Scientist: The target is a hemerythrin-like domain-containing protein from Bacteroidota: MQKDAPAYKGLPTGLEEKAAYASNFYEEDLVTHFAEEEKILKMVVGIQPALDVLIEAIFNEHQELHSLFKLINENPDLAVHLNETGKKLEDHVRKEERELFPMIQESCTEEMMIAIDKSLSAK

The starting nanobody, numbered sequentially along its chain, is: QVQLQESGGGLEQAGDSLRLSCAASGLLFSLFDMGWFRQAPGKEREFVAYISSSGSTTYYTNSVKGRFTISRDNAKNTVYLQMNSLKPEDTAVYYCARGLLMRFLGDFDPDAYWGQGTQVTVSS

Predicted structure:
């Protein structure tokens, strides 16, 4: 039933169309999403050692994902590469939802969280 | 810890309207996509509606298209479900949920926190 939940029905079925969709998603959505998250992470570095370890992991995963998405059109085994990239992004997003953002909210004061929200609005 | 609180449920007649609310505690609400799900007795939880973090993109399961409208107010950390032309088949507990990058992932976290929900009962 979870597989019926989200908005993206009608995804392309051919490998080349999937690659084009993924590349467009990367340029139009993901790059900006990572930049906004990194802005948040830079504001909260140093507050708690366990959070700092997680922050470092997130930055490393962003670098890996940048590389994976940029290589989509250069990889001769496109089907395998697209699957690896998708699974890596899913695992990354789940870590953010389950670990990163809960730890930020637990570790930050209300005043710090308000500052973070203002920073995101100032874009 | 993020908490989602659903409200606005009730007992209605077929053809009536009802508006559900979901208030999110915690900050960064504007970063997240939001959705509504429902679970009828003895059935699995099913997707109802989705709205992107900016509010610009919405999507509905076929059985509610044209009758239900999802909206959000990021200033109030709240998402709404306007339910018009209610049918007995709409009877369920309604839950809200949040997620990231749902445009690409196409799925919500199966281990996501689910609140108590709000009961909607539609009699014929």

All structures and binding effects discussed here are computed predictions rather than measurements.

Tell me if L101W with L105K compromises binding.

Colleague: Yes, predicted binding is severely compromised. The binder's CDR3 leucines cover a largely nonpolar patch: L101 touches target F25, L30, H33 and V93, and L105 touches E90 and V93. The variant cannot be placed reliably. Bulk or charge may disrupt this packing, but either replacement could be responsible.

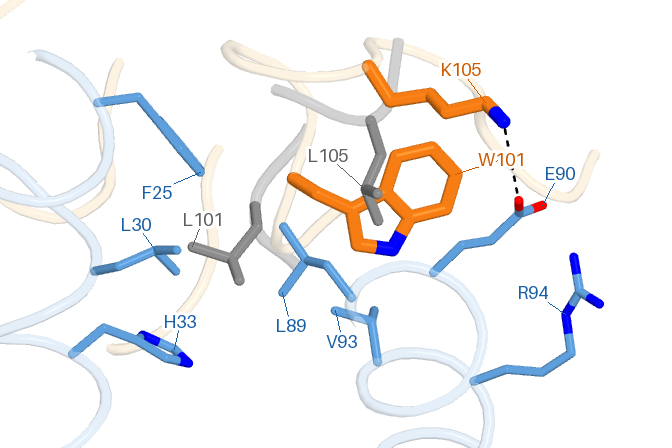
L101W and L105K near target F25, L30, H33, E90 and V93, with old side chains gray, new ones orange and target residues blue. Only one of the repeated predictions is pictured each time, with dashes for its possible hydrogen bonds; some don't hold up in repeat predictions, and the text doesn't count them.

Scientist: Would swapping to L27Y with Y59D improve our hit?

Colleague: Yes, it is a predicted improvement, and both carry forward. In CDR1, Y27 keeps leucine's contact with target M113 and also reaches D117. In CDR2, D59 trades tyrosine's contacts with target A7 and K9 for packing and a hydrogen bond with Y8. The binder also shifts, bringing its F37 and R45 against target P6, so the gain may be distributed.

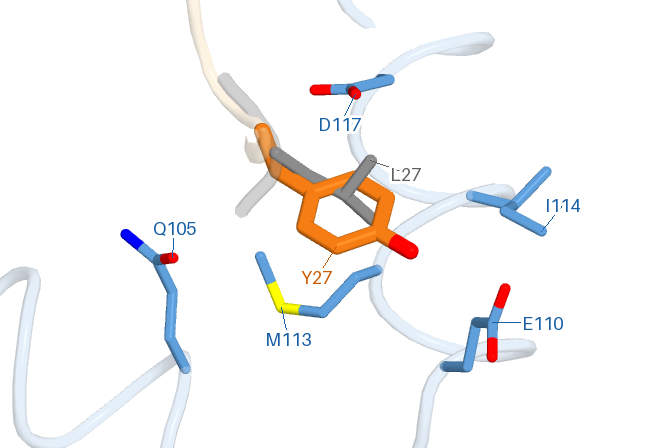
L27Y near target M113, I114 and D117.

Scientist: How does L100R with F104Y alter the way the binder recognises the target?

Colleague: Predicted recognition worsens sharply. In CDR3, L100 lies against target H33, V93 and E97, while F104 nestles among A22, F25, F69, G86 and L89. No dependable binding arrangement emerges for the variant. A hydroxyl may suit that nonpolar pocket poorly, though this step cannot separate the replacements.

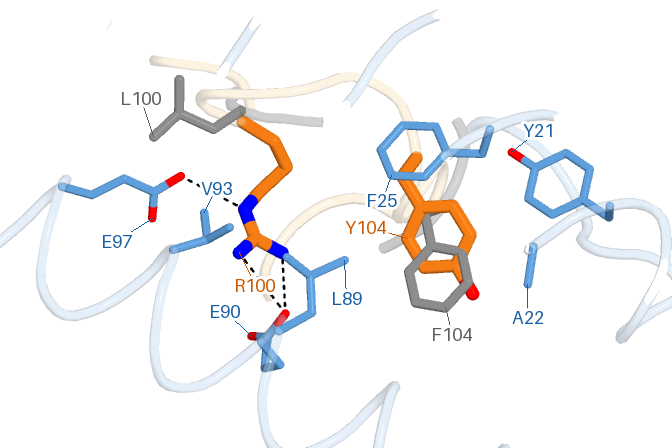
F104Y and L100R near target A22, F25, L89, V93 and E97.

Scientist: Does R103L with Y113H help or hurt?

Colleague: It hurts predicted binding. R103 in CDR3 forms a salt bridge with target D29 and hydrogen bonds with N24 and, through its backbone, Y21. Leucine holds no lasting contact. Neither residue at binder position 113 engages the target steadily, so losing arginine's polar network is the likelier cause.

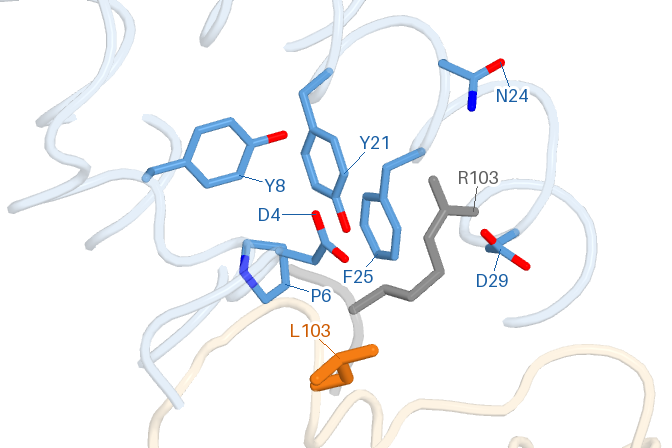
R103L near target Y21, N24 and D29.

Scientist: Tell me if Y27K with D109W compromises binding.

Colleague: Yes, modelled binding weakens. K27 still touches target M113 and D117, as tyrosine does. In CDR3, W109 meets target A5 and removes aspartate's negative charge from beside E97. Those changes look harmless, and the contacts don't readily explain the loss.

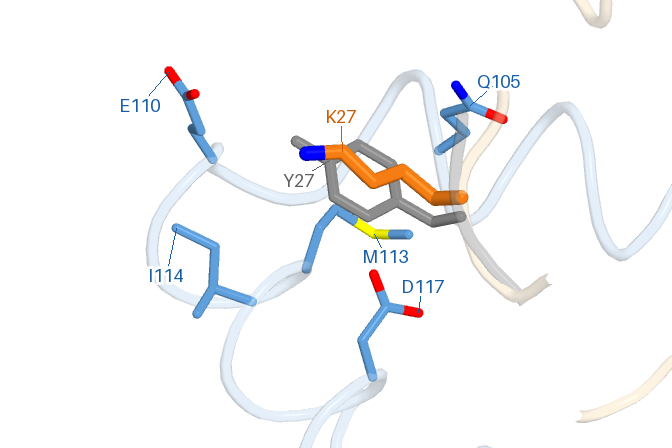
Y27K near target E110, M113 and D117.

Scientist: Would Y27F with S30M improve on the best design so far?

Colleague: No, it is a predicted setback. In CDR1, M30 rests against target L120 and S121, where serine only grazes L120. But F27 leaves target M113 and D117, merely brushing Q105, and binder L28 loses its backbone hydrogen bond to D117. Those losses may outweigh the added packing.

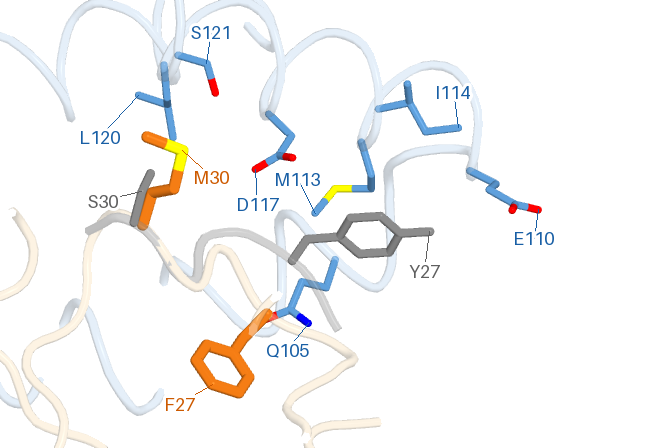
Y27F and S30M near target Q105, M113, D117, L120 and S121.

Scientist: How does L100R with F108D alter recognition?

Colleague: Predicted recognition improves, and both replacements carry forward. R100 retains leucine's packing with target V93 and E97, and adds salt bridges to E37 and E96 and a backbone hydrogen bond to H33. Its long stem and positive tip seem suited to this acidic edge. Also in CDR3, position 108 only trades a glancing contact with target P6 for one with R94. Arginine is the plausible contributor, though not isolated, and suspicion for the earlier loss now leans toward F104Y.

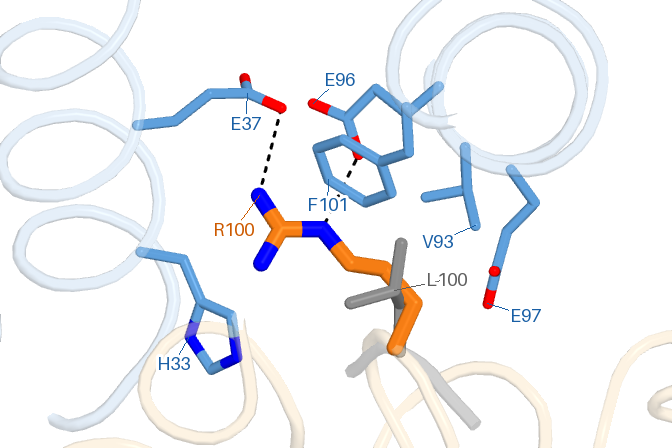
L100R near target H33, E37, V93, E96 and E97.

Scientist: Does L101Y with F104K help or hurt?

Colleague: It hurts badly in the prediction. Y101 keeps most of leucine's contacts and hydrogen bonds to target E96. However, F104's packing with target F25, G86, L89 and E90 disappears, lysine only skims Y21 and V93, and the binder shifts. A flexible, charged chain probably substitutes poorly for that ring.

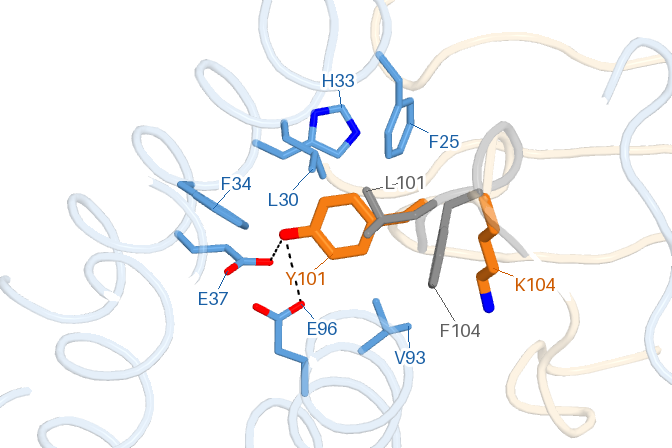
L101Y and F104K near target F25, L30, H33, V93 and E96.

Scientist: Tell me if S53R with P110L compromises binding.

Colleague: Yes, predicted binding falls steeply. In CDR2, serine scarcely reaches target H33, whereas R53 lies against it and forms salt bridges with D29 and E36. In CDR3, L110 loosens proline's contact with target R94. The binder moves, and its CDR1 loses contacts with target H33, E36 and L120. Arginine's bulk or the loss of proline's rigidity might cause that displacement.

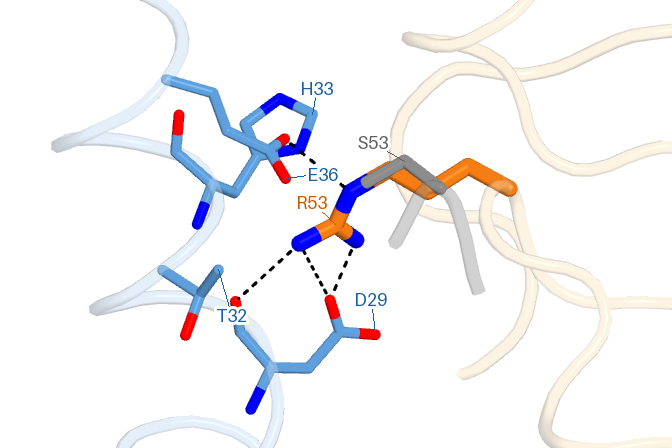
S53R near target D29, H33 and E36.

Scientist: Would swapping to D107T with Y113R improve our hit?

Colleague: No, it is predicted to be a lateral change, and neither is kept. In CDR3, D107 rests on target A7, while threonine just grazes D4. Binder position 113 still has no stable partner. These peripheral contacts seem to matter little.

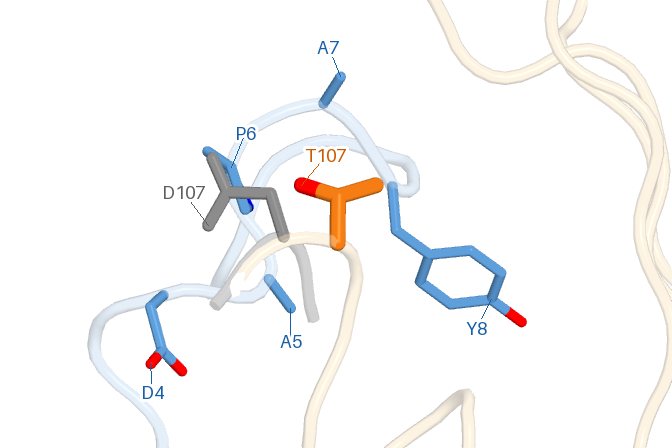
D107T near target D4, A7 and Y8.

Scientist: How does D33L with L105H alter recognition?

Colleague: Modelled recognition becomes much worse. In CDR1, D33's hydrogen bond to target H33 vanishes, and leucine finds no steady partner. H105 exchanges leucine's packing against target V93 for a hydrogen bond to E97, and the binder repositions. Either change in polarity could upset the fit.

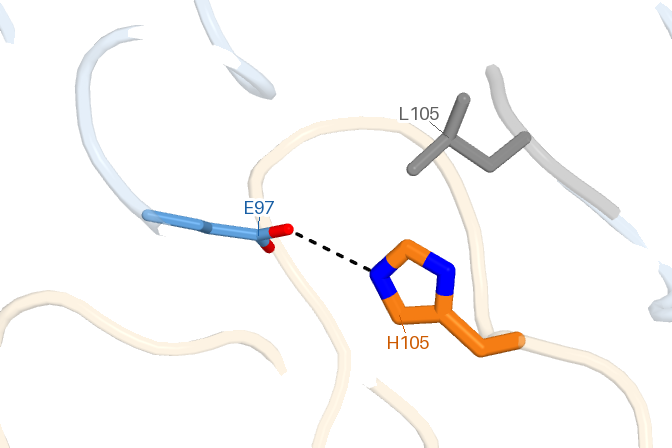
L105H near target E97, with the old binder laid onto the new pose.

Scientist: Does D59Y with L101G help or hurt?

Colleague: It greatly hurts predicted binding. D59 has a hydrogen bond to target Y8 and a salt bridge to K9, while L101 sits among F25, L30, H33, L89 and V93. The variant has no reliable placement. Glycine probably leaves that patch unfilled and loosens the loop, although losing aspartate may contribute.

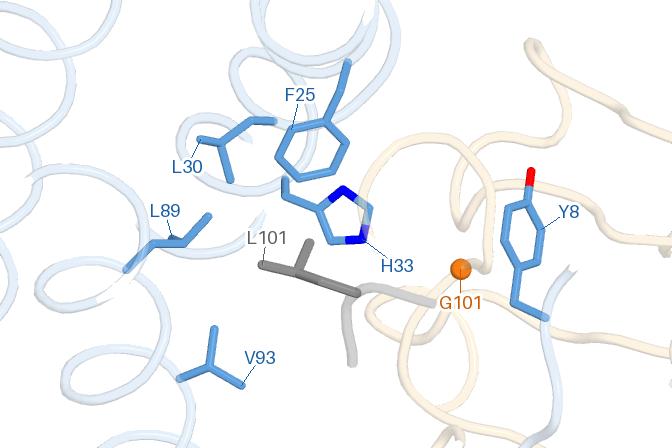
L101G near target F25, L30, H33, L89 and V93, with the variant laid onto the earlier design's pose.

Scientist: Tell me if D59T with P110V compromises binding.

Colleague: Yes, expected binding is far weaker. T59 loses aspartate's links to target Y8 and K9, and V110 loses proline's packing against R94. Neither finds a lasting alternative. The negative charge, the rigid ring or both may be important.

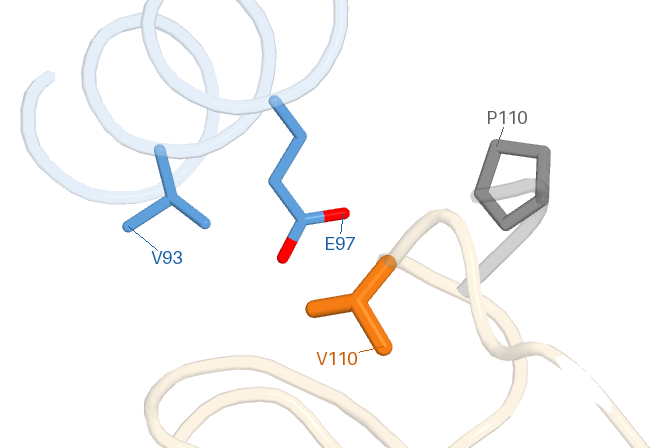
P110V near target V93 and E97, with the old binder laid onto the new pose.

Scientist: Would F32Y with L101F improve on the best design so far?

Colleague: Yes, predicted binding improves, and both are kept. In CDR1, Y32 preserves the ring's contact with target F101 and adds packing and a hydrogen bond with E97. The binder's own F101 touches the same residues as leucine, perhaps filling the patch more fully. Binder L31 also gains contacts with target H33 and E37. Neither replacement can take sole credit.

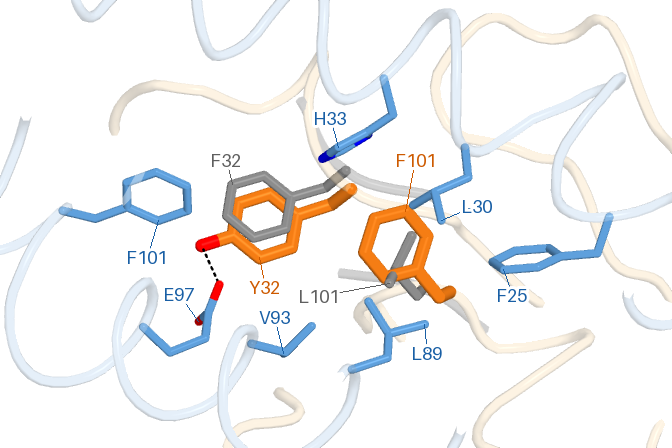
L101F and F32Y near target F25, L30, V93, E97 and F101.

Scientist: How does R100L with F101G alter recognition?

Colleague: Predicted recognition worsens drastically. Leucine cannot reproduce R100's salt bridges to target E37, E96 and E97, and glycine removes the ring lying against F25, L30, H33, L89 and V93. No trustworthy arrangement remains, plausibly because adjacent charged and hydrophobic anchors disappear together.

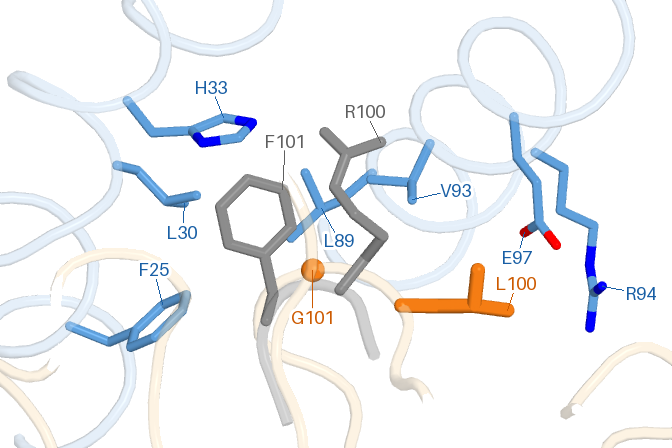
R100L and F101G near target F25, L30, H33, V93 and E97.

Scientist: Which design is best overall?

Colleague: The one carrying L27Y, F32Y, Y59D, L100R, L101F and F108D: QVQLQESGGGLEQAGDSLRLSCAASGYLFSLYDMGWFRQAPGKEREFVAYISSSGSTTDYTNSVKGRFTISRDNAKNTVYLQMNSLKPEDTAVYYCARGRFMRFLGDDDPDAYWGQGTQVTVSS

It is predicted to bind far better than the start, and its interface is modelled with confidence.

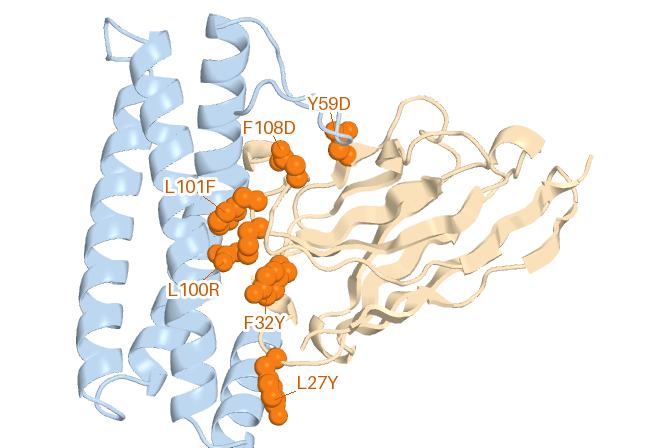
The whole final complex, with the target pale blue, the binder pale orange and side chains that differ from the start as orange spheres.

Scientist: What does this target want from a binder?

Colleague: The predictions favor a hydrophobic CDR3 core, with phenylalanines at binder positions 101 and 104 covering the helical surface around target F25 and L89. Beside them, they favor arginine at 100 for target E37, E96 and E97, and at 103 for D29. Leucine at 105 extends the packing, and proline at 110 meets target R94.

In CDR1, they favor tyrosine at 27 against target M113 and D117, and at 32 against E97 and F101, with binder L28 and L31 supplying nonpolar contacts. In CDR2, aspartate at 59 suits the target's Y8 loop.

Because the replacements come in pairs, these individual preferences are inferences. The predictions disfavor variants with glycine at binder position 101, added polarity at 104 or 105, or leucine at 103, and those that gain salt bridges while displacing established contacts.